# Reshaping a nanobody against a fumarylacetoacetate hydrolase family protein

Our target, a fumarylacetoacetate hydrolase family protein from Bacteroidota: MKIICLGQNYPHGEAAAPPQPVIFLKPDSCILHGGNPFFLPEFSQRITLEAELAVRICRLGKYIDPRFAHKYYDAFTLGIDFTAQDLYDRLAAEGQPVDIAKGFDGAAAIGRWIDKGAFEDPGRICFGLSDGEKDVMRGEAGQMRFSIDQAIGIVSRYYTLKTGDILLTGAPAAALTVKGGERFTGWIDREEVLRLKIK

Our starting binder, a nanobody: EVQLVESGGGLVQAGESLRLSCAASGSSSNFEIMGWYRQPPGKQREGVAAISRIGKPYYAESVKGRFAISKANAKNTVYLQMNSLRPEDTAVYYCKVWYDYVEYWGQGTQVTVSS

Predicted structure:
């Protein structure tokens, strides 16, 4: 299975967004299942995270028409997209692939899945991350540049979607730098779906 | 939409200094990487220097100690101070910025170093 990630899928107040979302992958070895802490890796001095609505793929398909995309996913949760930001910056500055800076072990925390039937309209799902005092990240799926259905249409032109694949639909909020000892609670609508501890 | 305008190129004598600047217009984005590439006559474009959002510089070995990169965040501008110039530094110098997997390039400015 694989994690398909979207970049630039939310408006930033600038007109110069690319004509389709940025697409990159995280391997399944990235997955940090709920309950497990994120250990700060020794190869990075600056880890950032972004909170994103995550979608579970439930059907094999390629070249999916967006009108039928709803048949290809069955659940939602919150996903955390970790970046080793100093490593990312160095690789990008050197003109090298940045893959390892987002694809290292534990670089994607995935919360508990909630069946899509619990939601009347995926475009109205709200999601966020709390530090225990306030929401540090918030988003609404309706603000996506490309909806879940449109994104499935786009990404399935390049990748065969398989049961168990995860789509991270983009980050509405700026990346947050994290440090050891921090704790976060992730939610979608009224449901807590993720507890994240940075160690 | 993002447009990069280089300035400061020209003809100088070996051993002299030159300062390039690159202003990004049409955006107030906080770019992840800003930097300089150069294309010597008859050769491929090569990296020269880059600077991260937090101000950490990166240099090609051929320019370390002679060139210094800096930026002015409030002006969305990156600078390249080129000291102790040599004839082999002769090239078209291009500004490049990087944001979230997308590259933007300037039109280039000619730097010529005579012996």
């Amino acid at each position: 299975m694989k994690i398909i990630c979207l970049g630039q899928n939310y408006p930033h107040g600038e007109a110069a967004a690319p004509p389709q979302p940025v697409i990159f992958l995280k391997p399944d070895s990235c997955i940090l299942h709920g309950g497990n802490p994120f250990f700060l890796p020794e190869f990075s001095q600056r880890i950032t995270l972004e909170a994103e609505l995550a979608v579970r793929i439930c059907r094999l398909g390629k070249y999916i028409d967006p009108r039928f995309a709803h048949k290809y996913y069955d659940a939602f949760t919150l996903g955390i997209d970790f970046t080793a930001q100093d490593l990312y910056d160095r690789l990008a500055a050197e003109g090298q692939p940045v893959d390892i800076a987002k694809g290292f072990d534990g670089a994607a925390a995935i919360g508990r899945w909630i069946d899509k039937g619990a939601f009347e309209d995926p475009g109205r799902i709200c999601f966020g991350l709390s530090d225990g005092e306030k929401d540090v990240m918030r988003g609404e799926a309706g603000q996506m540049r490309f909806s879940i259905d449109q994104a499935i249409g786009i990404v399935s032109r390049y990748y065969t979607l398989k049961t168990g694949d995860i789509l991270l639909t983009g980050a509405p909020a700026a990346a947050l730098t994290v440090k050891g000892g921090e704790r976060f609670t992730g939610w979608i609508d009224r449901e807590e779906v993720l507890r994240l501890k940075i160690k | 939409e993002v447009q990069l305008v280089e300035s400061g190129g020209g003809l100088v004598q070996a051993g002299e200094s030159l300062r390039l600047s690159c202003a990004a217009s049409g955006s107030s984005s906080n770019f992840e990487i800003m930097g300089w590439y150069r294309q010597p006559p008859g050769k491929q474009r090569e990296g020269v220097a880059a600077i991260s959002r937090i101000g950490k510089p990166y240099y090609a070995e051929s320019v370390k100690g002679r060139f210094a990169i800096s930026k002015a965040n409030a002006k969305n501008t990156v600078y390249l101070q080129m000291n102790s110039l040599r004839p082999e530094d002769t090239a078209v110098y291009y500004c490049k910025v990087w944001y979230d997997y997308v590259e933007y390039w300037g039109q280039g400015t000619q730097v010529t170093v005579s012996s």

The site combines a helical face around the target's Tyr88 to Ala93, strands carrying Val22, Phe24, Glu50 and Asp81, and a loop running from Gln8 to Pro18. Numbering is sequential along each chain, with no antibody scheme. Substituted residues are always the binder's, and the residues they contact are the target's.

Every structure and outcome here is computed, and none is measured. Each design builds on the running best, initially the starting nanobody.

## Across the three binding loops

We begin with Ser52Trp, Ile54Asn and Asp100Gln. Ser52 grazes Asp89, Ile54 grazes Arg46, and Asp100 hydrogen-bonds to Gln8's backbone. I'd call this a predicted loser. No reliable pose emerges, so the cause stays open.

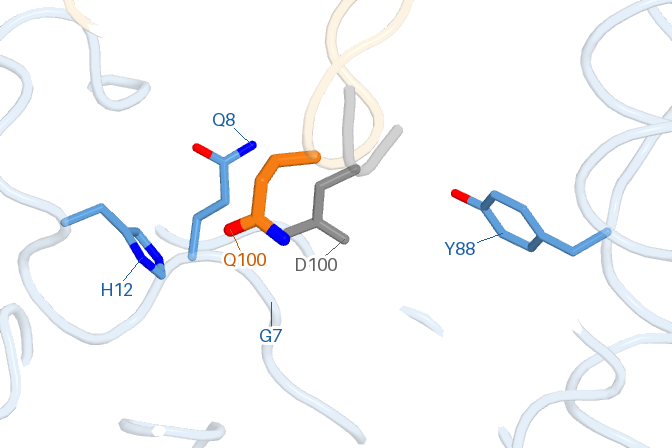
Asp100Gln overlaid near Gln8 and Tyr88, with the old side chain gray, the new one orange and target residues blue. These views use one predicted model apiece and draw its polar contacts as dashes; a bond that most other predictions lack is treated as absent in the text.

Next come Ile33Val, Ile54Val and Trp98Tyr. Ile33 rests on Asp89, Ala92 and Ala93, Ile54 brushes Arg46, and Trp98 hydrogen-bonds to Tyr88 and meets Ala92. Honestly, the prediction looks like a step backward. The binder's placement is uncertain, and shrinking these side chains together may loosen the fit.

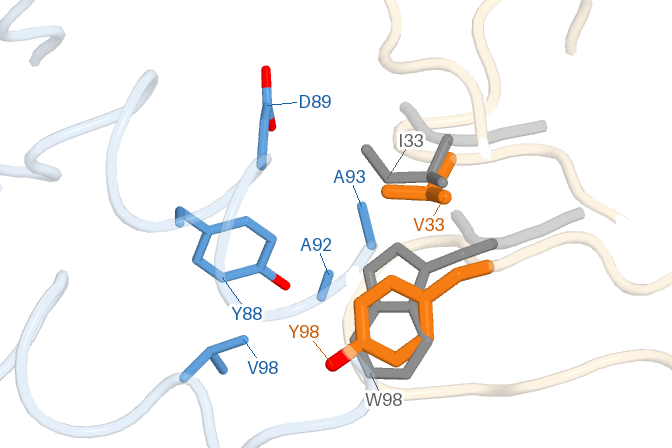
Ile33Val and Trp98Tyr beside Tyr88, Asp89 and Ala92.

Let's talk about Tyr99Arg, Tyr101Gly and Val102Ile. Tyr99 lies against Gln8, Tyr101 contacts Val22, Phe24, Tyr88, Val98 and Lys102, and Val102 skims Gln8 and Val22. The set hurts predicted binding, leaving no dependable pose. I suspect the glycine, which cannot cover that largely hydrophobic patch.

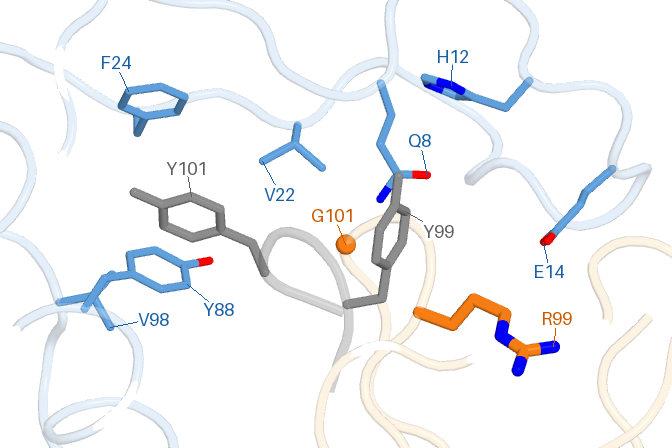
Tyr101Gly and Tyr99Arg overlaid near Gln8, Val22 and Phe24.

Now take Glu32Leu, Ala50Tyr and Val102Tyr. Glu32 hydrogen-bonds to Tyr88, Ala50 sits against Ala93, and Val102 is peripheral. Should the binder carry these, its affinity is expected to fall. The model cannot settle on a complex, perhaps through a lost hydrogen bond or crowding at Ala93.

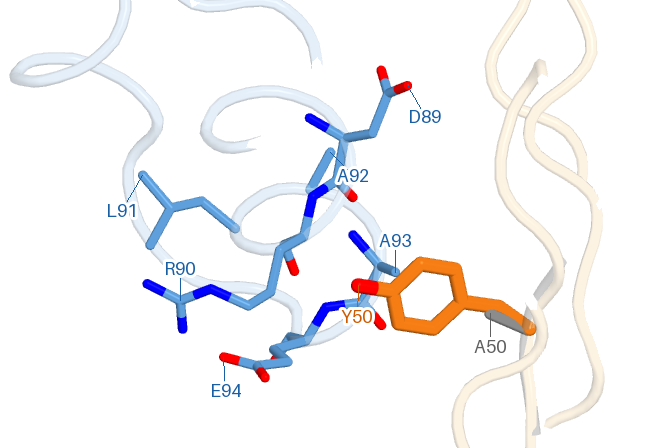
Ala50Tyr overlaid near Ala92, Ala93 and Glu94.

With Tyr58Ile, Trp98Ser and Tyr99Gly, we replace rings that touch Arg90 and Ala93, Tyr88 and Ala92, and Gln8, respectively. Predicted affinity versus the running best is lower, and the pose is doubtful. Probably too much contact surface disappears.

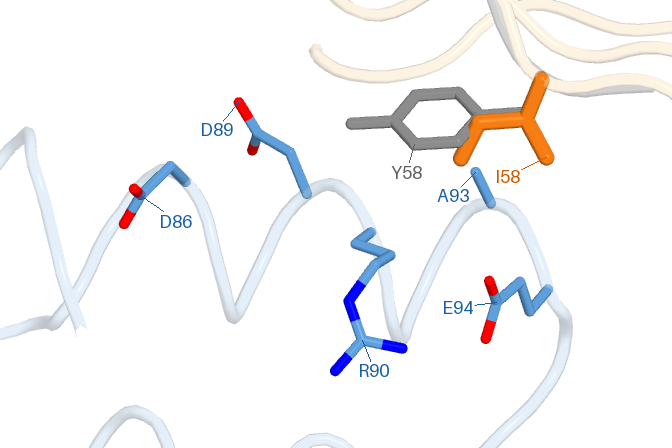
Tyr58Ile overlaid near Arg90 and Ala93.

Consider Ser27Gly, Ser29Ala, Tyr101Gly and Tyr104Pro. Ser27 grazes Glu14, Ser29 has no steady partner, Tyr101 covers the Val22 and Phe24 patch, and Tyr104 grazes Ala16. I'd call this a computed loss, without a credible pose. Glycine at 101 is again a suspect, though never tested alone.

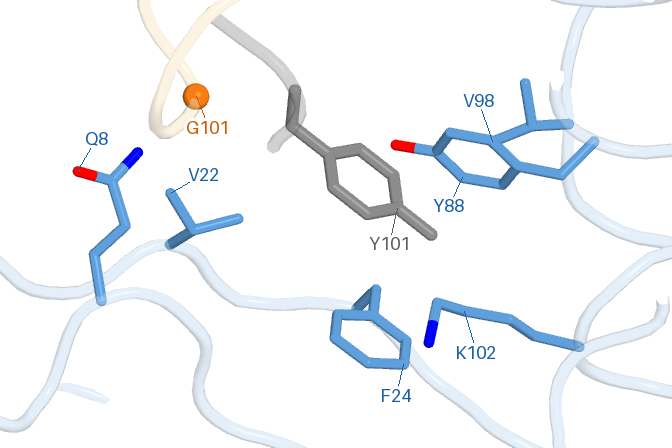
Tyr101Gly overlaid near Val22, Phe24 and Tyr88.

## Around the target's Tyr88 and its helix

Glu32Ile alone replaces the glutamate that leans on Tyr88 and hydrogen-bonds to it. Honestly, this looks like a setback in the model, which loses confidence in the pose. Isoleucine offers packing but no side-chain hydrogen bond, so I infer that the polar contact matters.

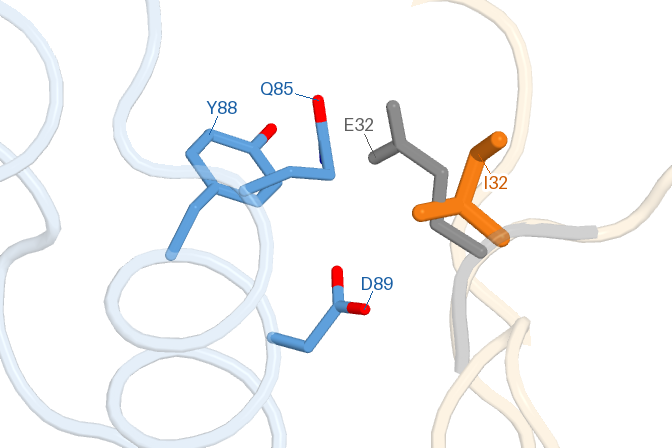
Glu32Ile overlaid near Gln85, Tyr88 and Asp89.

Let's turn to Ser29Val, Ile54Val and Trp98Phe. Ser29 has no regular contact, Ile54 brushes Arg46, and Trp98 meets Tyr88 and Ala92. The combination helps predicted binding and becomes the running best. Phe98 packs against both residues without tryptophan's hydrogen bond, the valines make little contact, and the binder's Tyr101 loses touch with Tyr88. A compact nonpolar ring may fit better, although the contacts don't clearly explain the gain.

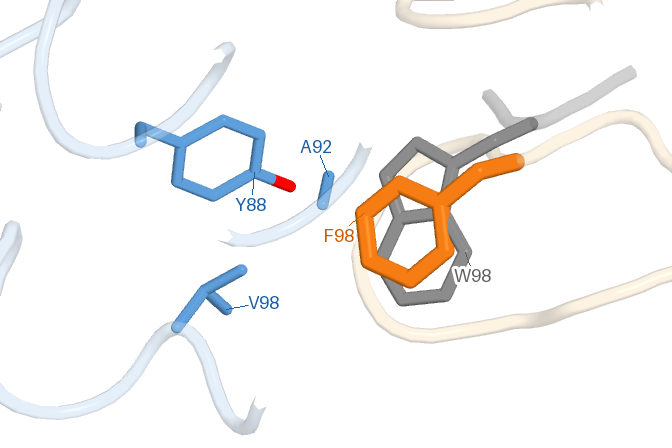
Trp98Phe beside Tyr88, Ala92 and Val98.

Next are Ser28Asp, Ile33Val, Tyr101Leu and Glu103Ser. Ser28 skims His12 and Glu14, Ile33 lies on the helix, Tyr101 covers Val22, Phe24, Val98 and Lys102, and Glu103 has no steady partner. With these, predicted affinity rises, and we keep them all.

Leu101 retains Val22 and Phe24, reaches Tyr88 and hydrogen-bonds to it through the backbone. Leucine may let the loop sit closer while preserving hydrophobic cover. Val33 gives up Ala92, while Asp28 and Ser103 contribute little contact. With valines now accepted at 33 and 54, Trp98Tyr becomes the suspect in that earlier design, though the background differs.

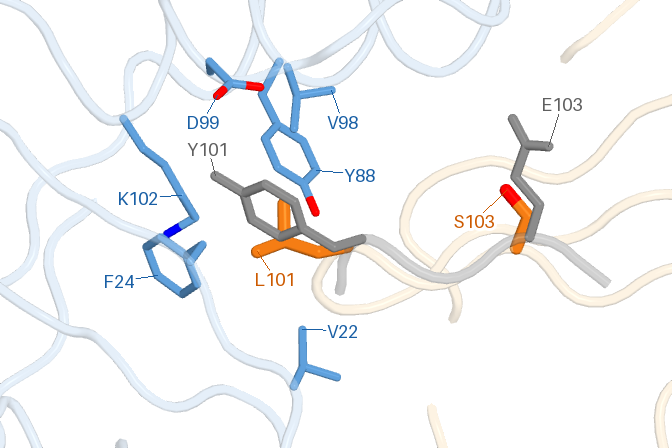
Tyr101Leu and Glu103Ser near Val22, Phe24 and Tyr88.

Then we have Phe98Thr, Tyr99Leu and Val102Ile. Phe98 touches Tyr88, Ala92 and Val98, Tyr99 lies along Gln8 with a backbone hydrogen bond, and Val102 skims Gln8 and Val22. Computed affinity is far lower, with no trustworthy pose. Removing neighboring rings may hollow out the interface.

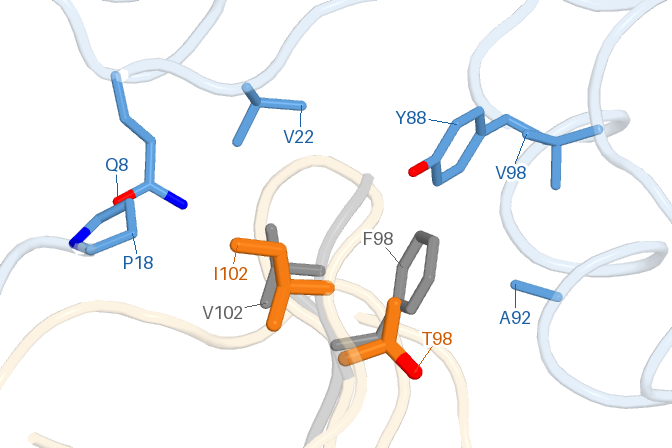
Val102Ile and Phe98Thr near Gln8, Tyr88 and Ala92.

Ser52Asn changes only a serine that now rests against Asp89. I'd call it a predicted winner, and it joins the running best. Asn52 keeps that contact and adds a hydrogen bond to Asp89. Its amide plausibly reaches the carboxylate better than serine does, without the bulk of the earlier tryptophan.

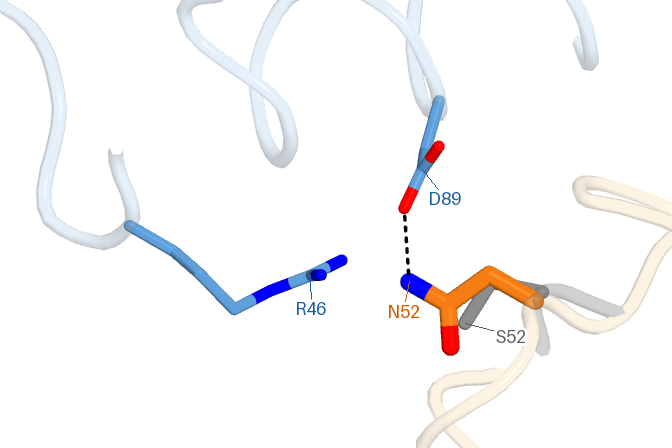
Ser52Asn beside Asp89 and Arg46.

Now consider Gly26Phe, Glu32Asn and Leu101Glu. Gly26 brushes Glu14 and Ala15, Glu32 bonds to Tyr88, and Leu101 contacts Val22, Phe24 and Tyr88. Honestly, the prediction is a big step backward, with the pose unresolved. Asparagine may be too short for Tyr88, and burying glutamate in a hydrophobic patch is usually costly.

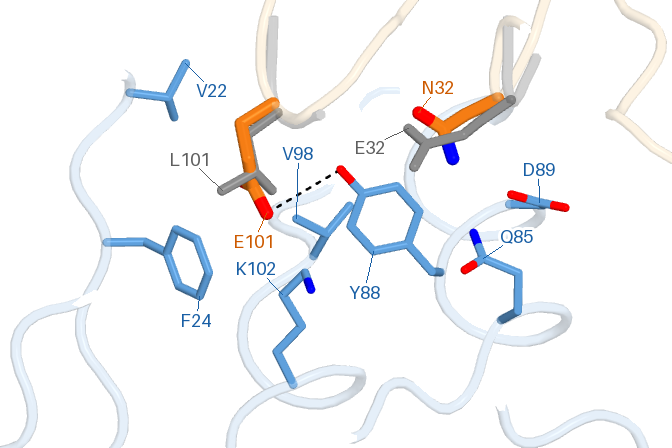
Leu101Glu and Glu32Asn overlaid near Val22, Phe24 and Tyr88.

## The target's strands and the Gln8 loop

Let's look at Phe98Val, Val102Tyr and Tyr104Ile. Phe98 rests on Tyr88 and Ala92, Val102 skims Gln8 and Val22, and Tyr104 hydrogen-bonds to Gln8. These hurt predicted binding badly.

Tyr102 gains Gln8, Ala17 and Pro18, but the binder's Val98 hardly reaches Tyr88, and Ile104 loses the hydrogen bond. The binder's Asp100 gains a backbone bond to Gln8 yet approaches the like-charged Glu50, while Leu101 picks up Lys102. The gains apparently cannot offset lost packing and possible repulsion.

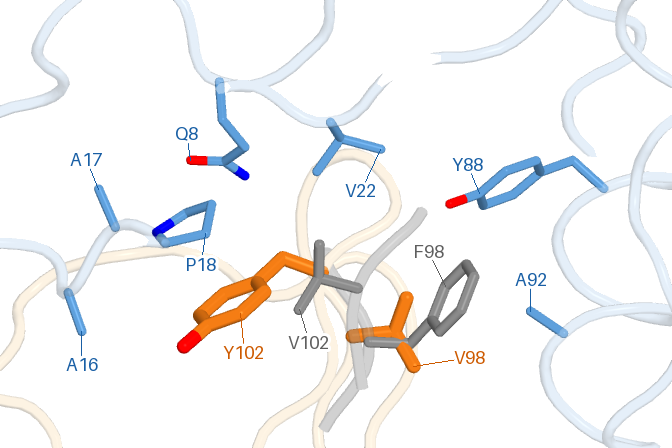
Val102Tyr and Phe98Val near Gln8, Pro18 and Tyr88.

Take Asn30Glu, Lys56Val and Asp100Tyr. Asn30 and Lys56 have no steady partners, while Asp100 touches Gly7 and Gln8 and bonds to Gln8's backbone. Should the binder carry these, its affinity is expected to rise, so they enter the running best.

Tyr100 gives up that bond but packs against Gly7, Gln8, Phe24, Glu50 and Lys102, and hydrogen-bonds to Glu50 and Asp81. Leu101 also gains the target's Val98. Glu30 and Val56 stay out of steady contact, so tyrosine is the likeliest contributor, though not isolated. It removes a negative charge near acids and offers a ring and reach that the earlier glutamine lacked.

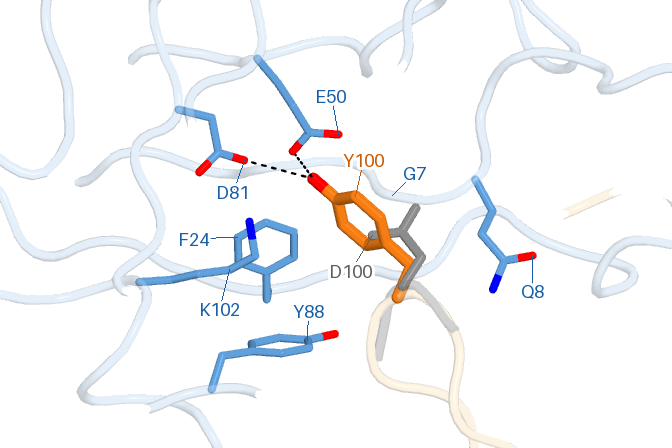
Asp100Tyr among Gln8, Phe24, Glu50 and Asp81.

Next come Gly26Leu, Phe98Arg and Tyr99Glu. Gly26 shares a backbone hydrogen bond with Ala16, Phe98 covers Tyr88, Ala92 and Val98, and Tyr99 lies along Gln8. Predicted affinity is much lower, and no convincing complex forms. Charges probably substitute poorly for these rings, and leucine may disturb glycine's backbone geometry.

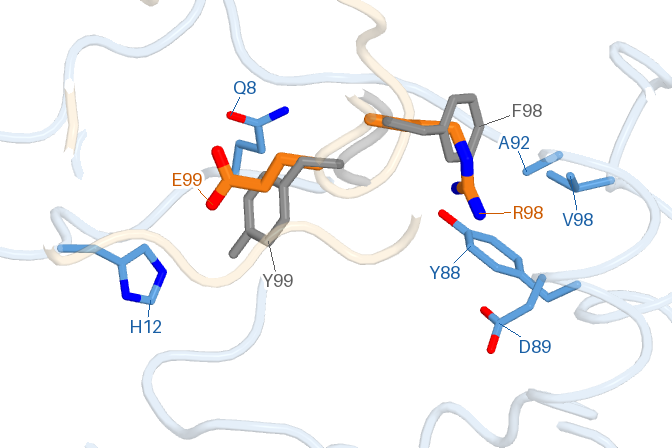
Phe98Arg and Tyr99Glu overlaid near Gln8, Tyr88 and Ala92.

We move to Ala50Gly, Tyr99Phe and Tyr104Lys. Ala50 touches Ala93, Tyr99 holds Gln8, and Tyr104 grazes Gln8 and Pro18. I'd call this a heavy predicted loss, with no secure placement. Phenylalanine could keep both the ring contact and the backbone bond, so the contacts leave this unexplained.

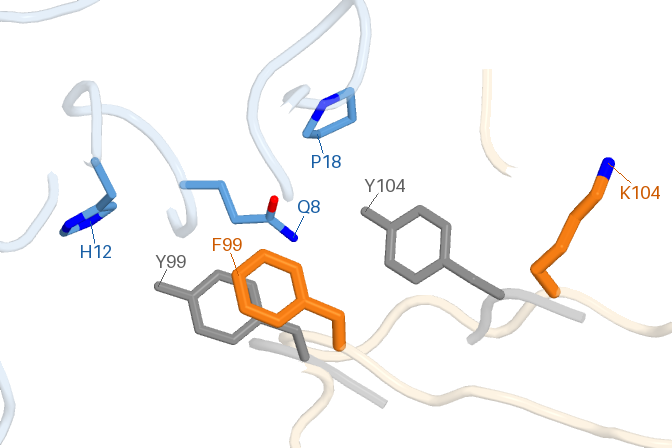
Tyr99Phe and Tyr104Lys near Gln8, His12 and Pro18.

Consider Ser27Asn, Val33Glu and Ala50Leu. Ser27 brushes Ala15 and Ala16, Val33 rests on Asp89 and Ala93, and Ala50 meets Ala93. Honestly, the model makes this a major retreat, without a firm pose. Glutamate may repel Asp89, and leucine may crowd the helix.

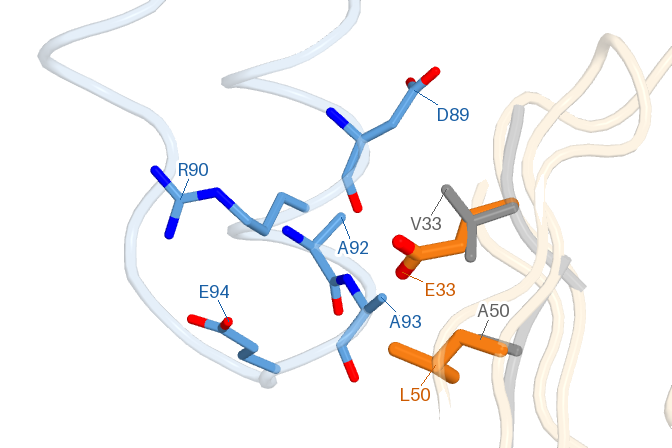
Val33Glu and Ala50Leu overlaid near Asp89 and Ala93.

## What this target asks of a binder

The overall best is the design that introduces Asn30Glu, Lys56Val and Asp100Tyr: EVQLVESGGGLVQAGESLRLSCAASGSDVEFEVMGWYRQPPGKQREGVAAINRVGVPYYAESVKGRFAISKANAKNTVYLQMNSLRPEDTAVYYCKVFYYLVSYWGQGTQVTVSS

It has a confidently modelled interface and is predicted to bind far better than the start.

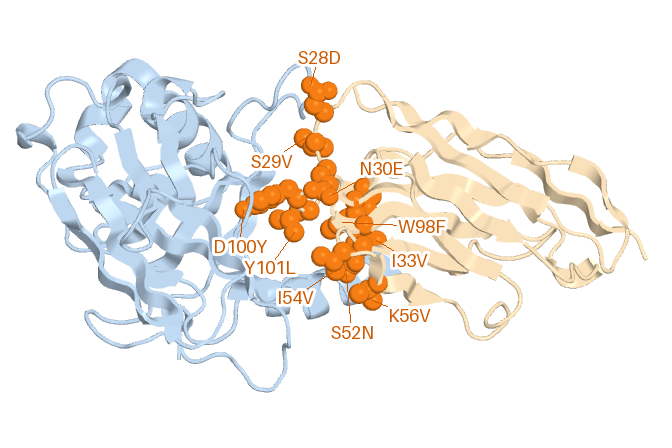
The final complex, target pale blue and binder pale orange, with side chains that differ from the start as orange spheres.

In the binder's CDR3, the predictions favor phenylalanine at 98 against Tyr88 and Ala92, tyrosine at 99 along Gln8, tyrosine at 100 reaching Glu50 and Asp81, and leucine at 101 over Val22 and Phe24.

Along the target's helix, they favor hydrogen-bonding partners, Glu32 for Tyr88 and Asn52 for Asp89, the only preferences tested by single substitutions. Compact Val33 and Ala50 meet Ala93, with Tyr58 covering Arg90. At the edge, the binder's Gly26 bonds backbone to backbone with Ala16.

The predictions argue against losing Glu32 and, more tentatively, against small or charged residues at 98, 99 and 101, bulk at 50, and acids facing the target's Asp89 or Glu50.